# Fitting a nanobody to an exposed, greasy loop

How can a binder bury oily side chains while accommodating the charges beside them? This site, on a DUF1499 domain-containing protein from Hirschia, posed that problem: a proline-leucine-valine loop, a tryptophan and a phenylalanine lay among arginines, lysines and aspartates.

Target sequence: MLNLKTMTLPKTPNTYLLAPEGYCQNAQPNGAAPVYAGKTPAQLKVEFVRAIENESRLSVLEDEEFCMELRQRTPLVGWPDYISVCFLEADEGGSTLAIYSRSKYGRKDFGVNRKRIERWLDLLGNKS

Starting nanobody: QVQLQESGGGLVQAGGSLRLSCAASGNTFNISEYGWYRQAPGKERELVAGINSDGDTPYADSVKGRFTISRDNAKNTVYLQMNSLKPEDTAVYYCAVARYPNGDGPGYYLYWGQGTQVTVSS

Backbone model:
């Protein structure tokens, strides 16, 4: 399980990170994570797993109470992308998450890591 | 909207060499990876070699050290240099690409060539 609080970002443009303000000690997120009112972190995780259940070429590598590590492979050659997510209490109530998507190989990702996170969060928001 | 044209196949004696080419035309913007696949009679299609936009090149174990994938970005062309050919390399070889369009859809499109026959005689 990658530690999103203490990790550093690589210099390559093949990553995307969202997190609550102040969560990442050694990385600057690309943006703030959404806040989900009326939901515990456990409820948010259940909804997240359900929101992404139909994504192709996706494997769960680690599944802890409030954090997950996932891998999605590219469609032709099968290059791995990794996704780390933790489900958190939000400061003002409800829940939020920290989520980090990155390619293992190469420098260019053609926006795939950003689009994956945006798509998954859109699916999560529409399920509620 | 991507057309792939393979060339360079044929008949060769064991121990010989062939160079396959695959020229991509049409909407070639955001091609993220090229691959060479092969399919022998009665077998499943298998990945032989891949190359991404940054030049990383995975190979099937059966061809490592004998085959080399490369590309020419100016010509939108990928090559497979096949050396020390064996009868077991006999197959139809297919070029394939993955393209990630900006802004729309499920994230990628796959395009396949028609295939080129490689026959290695003993």
């Amino acid at each position: 399980m990658l530690n999103l609080k203490t990790m550093t970002l690589p210099k390559t443009p093949n990553t995307y990170l969202l997190a609550p303000e102040g969560y990442c000690q050694n990385a600057q997120p690309n943006g703030a994570a959404p806040v989900y009112a009326g939901k515990t972190p456990a409820q948010l995780k259940v909804e997240f797993v359900r929101a992404i259940e139909n994504e192709s070429r996706l494997s769960v590598l680690e599944d802890e109470e409030f954090c997950m590590e996932l891998r999605q492979r590219t469609p032709l050659v099968g290059w791995p992308d990794y996704i780390s997510v933790c489900f958190l209490e939000a400061d003002e109530g409800g829940s939020t998450l920290a989520i980090y998507s990155r390619s293992k190989y190469g420098r260019k990702d053609f926006g795939v890591n950003r689009k994956r996170i945006e798509r998954w969060l859109d699916l999560l928001g529409n399920k509620s | 909207q991507v057309q792939l044209q393979e060339s360079g196949g044929g008949l060769v004696q064991a121990g010989g060499s062939l160079r396959l080419s695959c020229a991509a035309s049409g909407n070639t913007f955001n091609i993220s990876e090229y691959g060479w696949y092969r399919q022998a009679p009665g077998k499943e299609r298998e990945l032989v070699a891949g190359i991404n936009s940054d030049g990383d090149t995975p190979y099937a174990d059966s061809v490592k050290g004998r085959f080399t994938i490369s590309r020419d970005n100016a010509k939108n062309t990928v090559y497979l240099q096949m050396n020390s050919l064996k009868p077991e390399d006999t197959a139809v070889y297919y070029c394939a690409v993955a393209r990630y369009p900006n802004g729309d859809g499920p994230g990628y499109y796959l395009y396949w060539g028609q295939g080129t026959q490689v026959t290695v005689s003993s």

The structures and binding outcomes described here were all computed, and none was measured. Numbering runs sequentially along each chain, with no antibody scheme.

Initially, the nanobody's framework and CDR3 surrounded target Leu76, CDR2 met target Trp79, and CDR1 reached target Phe110. At each step, a script made one or more swaps in the template, the best design up to that point.

## Step 1: Ala98Leu

Ala98Leu made predicted binding much stronger. In CDR3, alanine had touched only target Leu76, whereas leucine also reached Pro75, plausibly burying more of the greasy loop. Elsewhere, binder Asp104 gained a salt bridge to target Arg114 and binder Gly103 a backbone hydrogen bond to target Lys115, although binder Glu33 lost some contacts. This became the template.

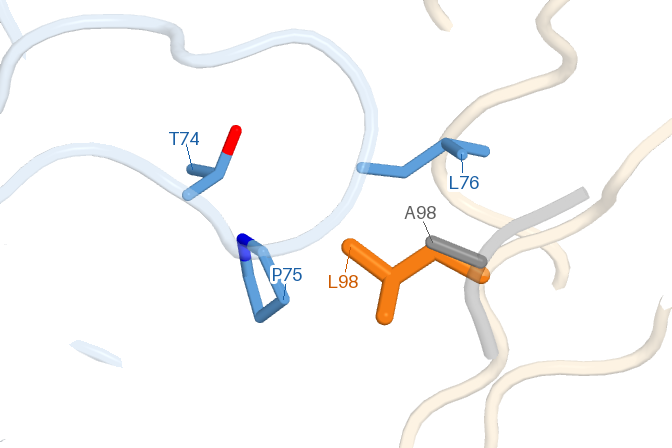
Ala98Leu beside target Thr74, Pro75 and Leu76, with the old side chain gray, the new one orange and target residues blue. Each close-up shows one of several predicted models, with close polar atoms joined by dashes; the description keeps to bonds found in a majority of the models.

## Step 2: Glu33Ile, Thr57Trp, Ala96Trp, Gly105Gln

Against the template, Glu33Ile, Thr57Trp, Ala96Trp and Gly105Gln were predicted to bind far more weakly. The variant could not be placed reliably and was dropped. In CDR1, Glu33 had hydrogen-bonded to target Thr74 and the Val77 backbone, which isoleucine's side chain cannot do. Tryptophan may also have been too bulky where Ala96 had met target Leu76.

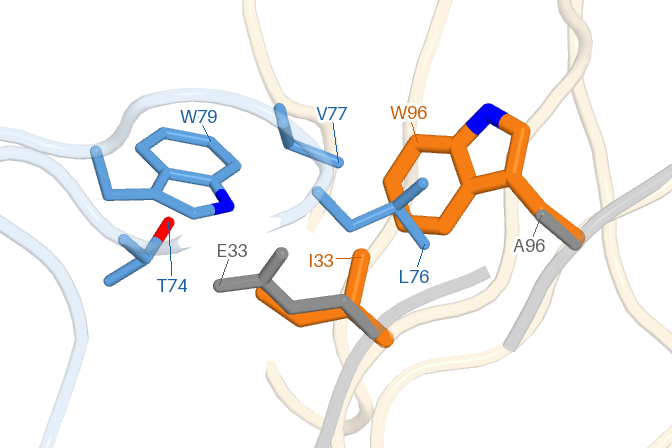
Glu33Ile and Ala96Trp, laid onto the earlier design's pose, with target Thr74, Leu76, Val77 and Trp79.

## Step 3: Tyr34Trp, Gly105Val

Tyr34Trp with Gly105Val probably gave a better binder, according to the prediction. Either ring at binder position 34 only grazed target Leu76 and Val77, and CDR3 position 105 kept its backbone hydrogen bond to target Lys115. Binder Glu33 settled against target Thr74, but the contacts hardly explained the gain. Both swaps entered the template.

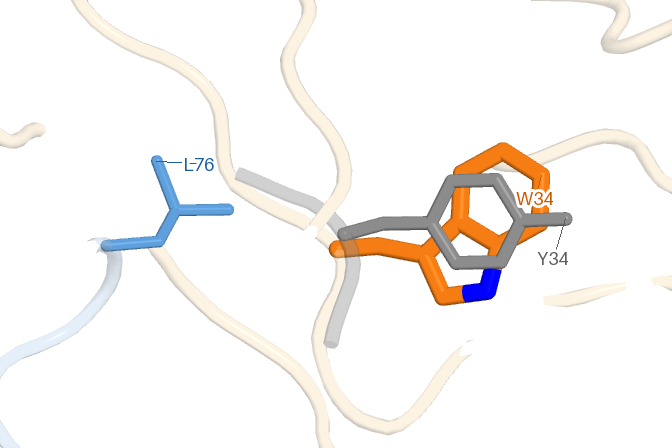
Tyr34Trp near target Leu76.

## Step 4: Gly50Val, Ser53His, Asp54Gly, Tyr108Leu

Gly50Val, Ser53His, Asp54Gly and Tyr108Leu were a large loss for predicted binding. No dependable pose emerged, and the template stood. In CDR2, Asp54 had hydrogen-bonded to the backbone of target Arg107, and glycine has no side chain for that job. Valine added bulk near target Val77, while leucine replaced a ring that had rested on target Pro75. Any of these might have contributed.

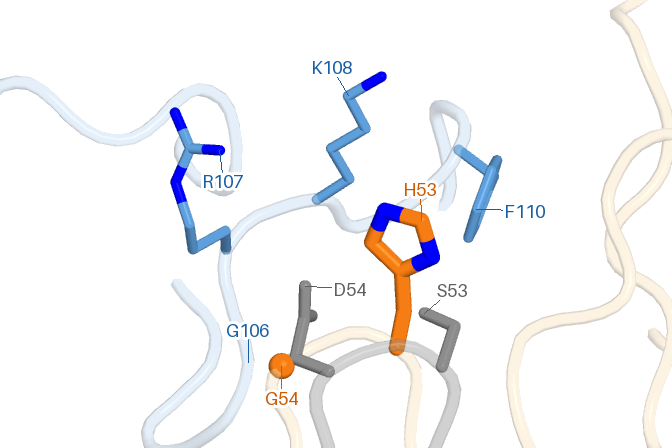
Asp54Gly and Ser53His with target Gly106, Arg107, Lys108 and Phe110.

## Step 5: Phe29Ser, Gly107Asp

Phe29Ser and Gly107Asp made computed binding weaker and were discarded. Neither position, in CDR1 and CDR3 respectively, held a lasting contact with the target before or after. The cause may have been internal, since phenylalanine often anchors a loop and glycine permits unusual turns.

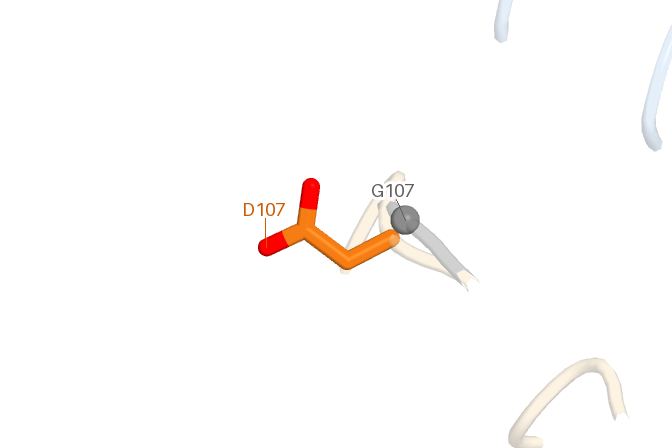
Gly107Asp, with no target residue close enough to be drawn.

## Step 6: Asn52Asp, Pro58Lys, Leu98Asp, Asp104Tyr

Relative to the template, Asn52Asp, Pro58Lys, Leu98Asp and Asp104Tyr were far weaker in predicted binding. Binder Asp98 put a charge against target Pro75 and Leu76, where shedding water should be costly. Lys58 gained a hydrogen bond to the target's Val77 backbone but approached the like-charged Arg73. Asp52 largely let go of target Trp79, and Tyr104 gave up the salt bridge to target Arg114. None was kept.

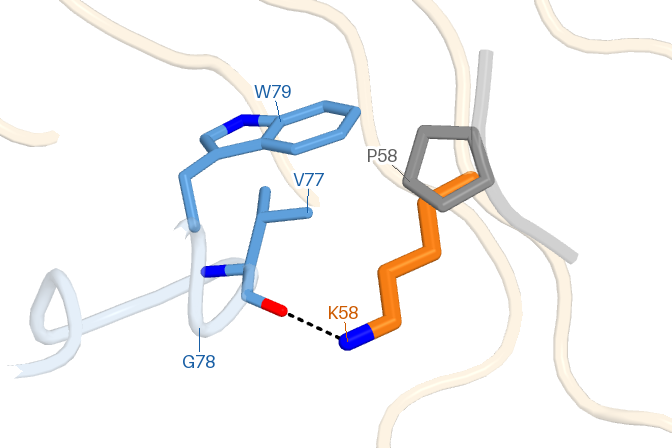
Pro58Lys with target Val77, Gly78 and Trp79.

## Step 7: Asn30Ser, Ser32Arg, Ser53Thr, Tyr109Lys

The prediction marked Asn30Ser, Ser32Arg, Ser53Thr and Tyr109Lys as probably a worse binder. Yet Arg32 in CDR1 added a salt bridge to target Asp81 and a hydrogen bond to target Ser103. Binder Ser30 and Thr53 both touched target Phe110, while binder position 109 stayed clear of the target. Hydrogen bonds from binder Asp56 and Pro101 disappeared, perhaps offsetting the additions. The template was unchanged.

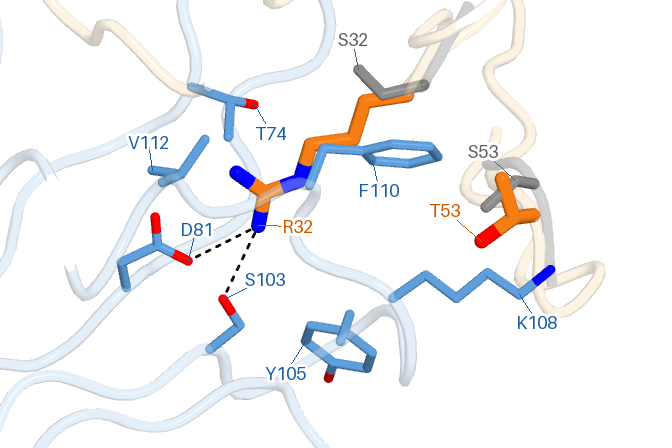
Ser32Arg and Ser53Thr with target Asp81, Ser103, Lys108 and Phe110.

## Step 8: Ser32Arg

Ser32Arg alone was about neutral for predicted binding and was not adopted. Like serine, arginine lay against target Phe110, and it again reached Asp81 and Ser103. However, binder Asp56 lost its hydrogen bond to target Gly106, and binder Pro101 its bond to target Lys115. Those losses, or the cost of dehydrating charges, may have cancelled the benefit. The previous step's decline therefore probably involved its other swaps.

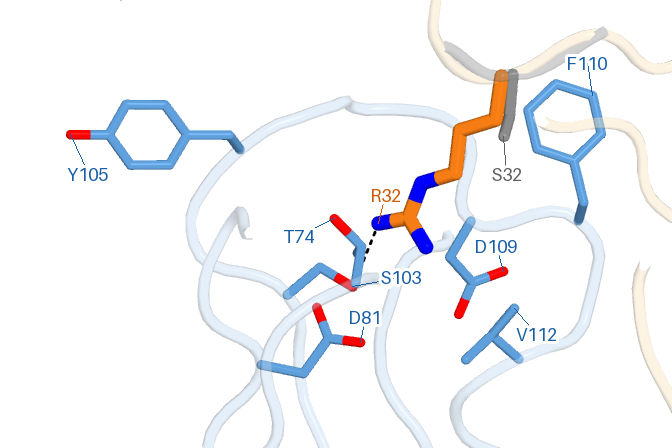
Ser32Arg with target Asp81, Ser103 and Phe110.

## Step 9: Glu33Gln, Pro58Asn, Val97Tyr, Val105Glu

Glu33Gln, Pro58Asn, Val97Tyr and Val105Glu weakened modelled binding and were set aside. Binder Gln33 preserved the hydrogen bonds to target Thr74 and Val77, and Asn58 added one to the Val77 backbone. Tyr97, like valine, only brushed target Leu76, and Glu105 kept the backbone bond to target Lys115. With so much retained, the contacts offered no clear explanation.

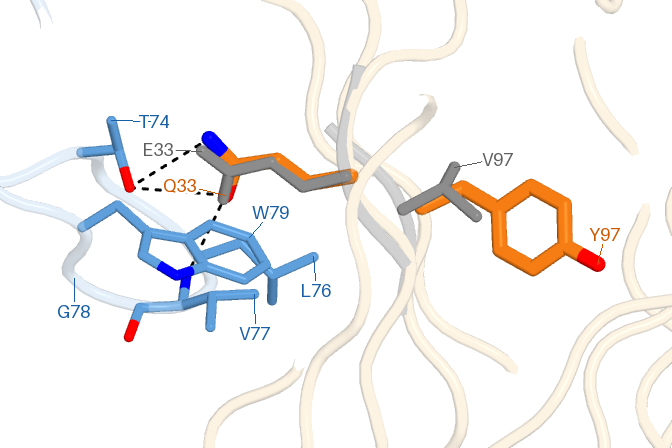
Glu33Gln and Val97Tyr with target Thr74, Leu76, Val77 and Trp79.

## Step 10: Ser32Arg, Pro58Ala, Tyr100Met, Tyr108Phe

Compared with the template, Ser32Arg, Pro58Ala, Tyr100Met and Tyr108Phe were predicted to bind more strongly. Binder Arg32 paired with target Asp81, and Ala58 kept target Trp79 while releasing Val77. In CDR3, Met100 still covered target Phe110 and Val112, and Phe108 still met target Pro75. Shedding the tyrosine hydroxyls may have suited those nonpolar surfaces. Since Ser32Arg alone had been neutral, the gain presumably needed at least one companion. All four entered the template.

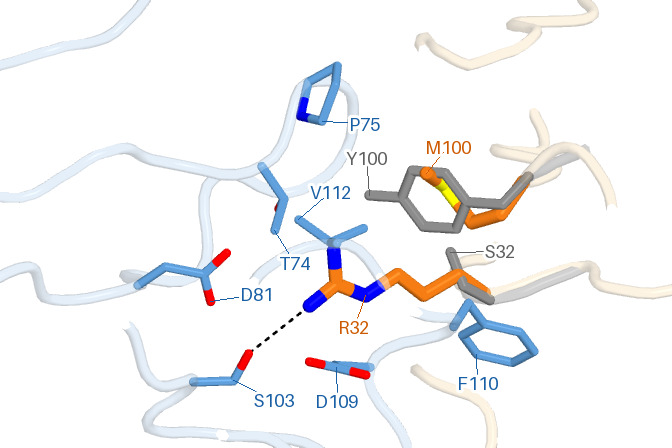
Ser32Arg and Tyr100Met with target Asp81, Phe110 and Val112.

## Step 11: Gly50Tyr, Ile51Ala

Gly50Tyr with Ile51Ala was probably a much worse binder, by the prediction. The complex had no trustworthy arrangement, and the pair was dropped. Both CDR2 positions had lain at the margin of target Trp79, with Gly50 also near Val77. Tyrosine may have crowded that space, or alanine may have weakened the nanobody's core.

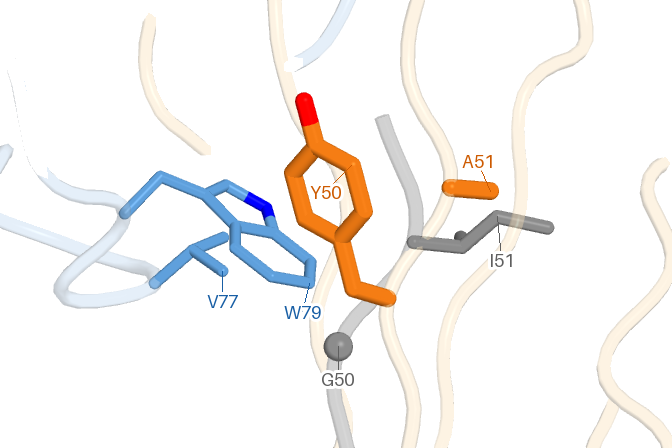
Gly50Tyr and Ile51Ala with target Val77 and Trp79.

## Step 12: Gly50Asp

Gly50Asp was a large loss for computed binding and was not kept. This swap alone left the pose uncertain. Valine, tyrosine and aspartate at binder position 50 had now all accompanied that result, suggesting too little room beside target Val77 and Trp79, whatever the chemistry.

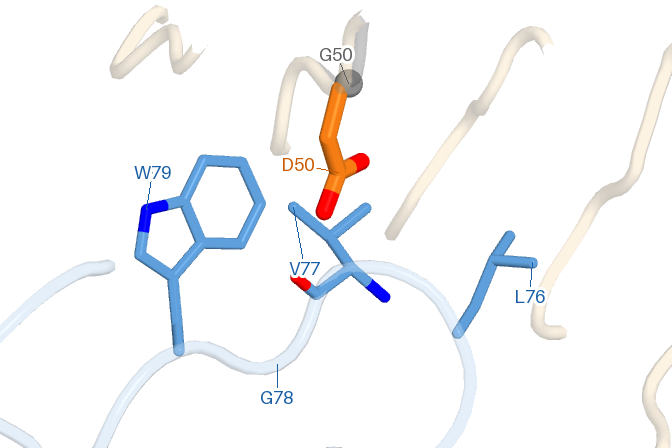
Gly50Asp, laid onto the earlier design's pose, with target Leu76, Val77, Gly78 and Trp79.

## Step 13: Arg32Gly, Met100Val, Val105Ala, Leu110Tyr

Arg32Gly, Met100Val, Val105Ala and Leu110Tyr made predicted binding much weaker. Binder Gly32 lost the salt bridge to target Asp81 and most contact with Phe110. Val100 no longer reached target Val112, although binder Phe108 now did, and Ala105 lost the backbone bond to target Lys115. Binder position 110 shifted from target Leu76 to Pro75. The smaller side chains probably thinned the interface, and the template stayed.

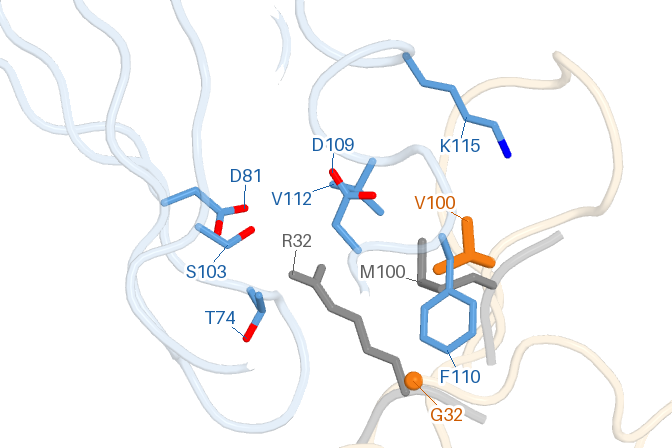
Arg32Gly and Met100Val with target Asp81, Phe110, Val112 and Lys115.

## Step 14: Asn30Phe, Asn52Leu, Leu98Ile, Asp104Gly

Next to the template, Asn30Phe, Asn52Leu, Leu98Ile and Asp104Gly gave weaker predicted binding and were discarded. Binder Phe30 kept target Phe110, Leu52 extended from target Trp79 to Tyr105, and Ile98 still met target Pro75 and Leu76. However, Gly104 abandoned the salt bridge to target Arg114, and binder Glu33 and Leu110 lost packing contacts. The added grease apparently did not compensate.

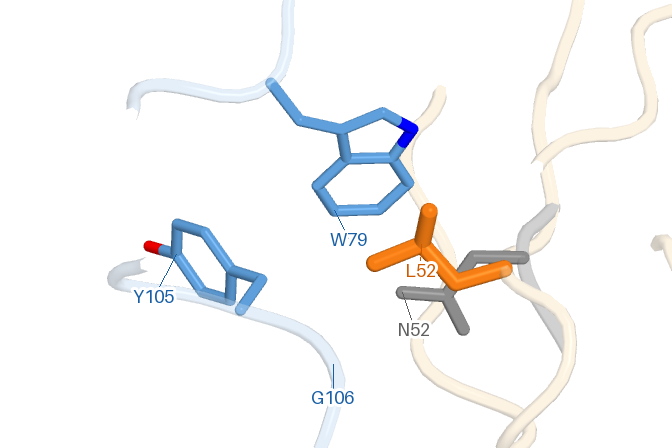
Asn52Leu with target Trp79, Tyr105 and Gly106.

## Step 15: Ile51Ala

Ile51Ala was probably a neutral change in predicted binding, so the template was retained. Isoleucine had only skimmed target Trp79, and alanine lightly touched Trp79 and Val77. This tolerance pointed to Gly50Tyr as the likely cause of the decline in step 11.

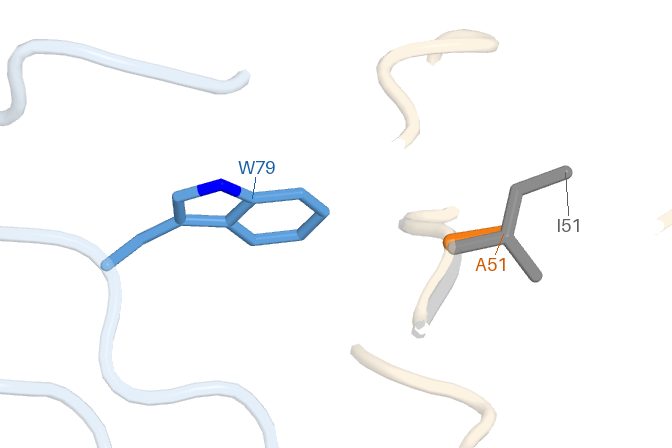
Ile51Ala beside target Trp79.

## The resulting design

The best design came from step 10 and carried Ser32Arg, Tyr34Trp, Pro58Ala, Ala98Leu, Tyr100Met, Gly105Val and Tyr108Phe. It was predicted to bind far better than the starting nanobody, with a confidently modelled interface.

Final sequence: QVQLQESGGGLVQAGGSLRLSCAASGNTFNIREWGWYRQAPGKERELVAGINSDGDTAYADSVKGRFTISRDNAKNTVYLQMNSLKPEDTAVYYCAVLRMPNGDVPGFYLYWGQGTQVTVSS

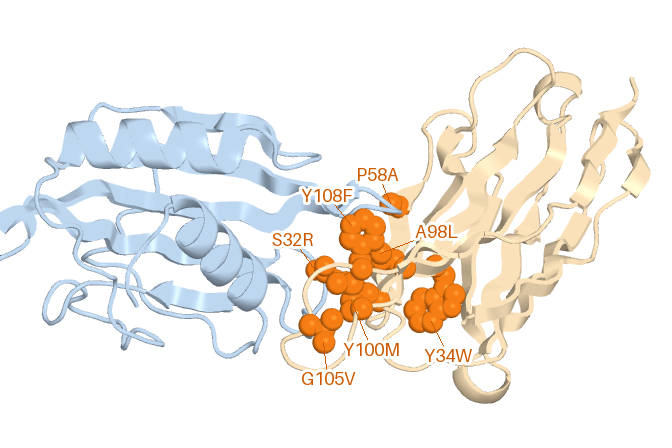
The whole final complex, with the target pale blue, the binder pale orange and side chains that differ from the start as orange spheres.

## What this target wants from a binder

The predictions favored nonpolar cover for target Pro75, Leu76 and Val77. Binder Leu98 had the clearest individual support, and Tyr37, Leu47, Ala96, Phe108, Leu110 and Trp112 completed the enclosure. Binder Asn52 and Ala58 met target Trp79, while Met100 spanned target Phe110 and Val112.

Around that core, the favored design placed polar partners: binder Glu33 for target Thr74 and the Val77 backbone, Asp54 and Asp56 for the backbone of target Arg107 and Gly106, Asp104 for target Arg114, and the CDR3 backbone for target Lys115. None of these was tested alone. Binder Arg32 paired with target Asp81 but brought no predicted gain by itself.

The predictions argued most clearly against replacing binder Gly50. Less certainly, because those swaps came in groups, they disfavored charge at binder position 98, bulk at 96, lysine at 58, losing the acids at 33, 54 or 104, and shrinking the side chains around target Phe110.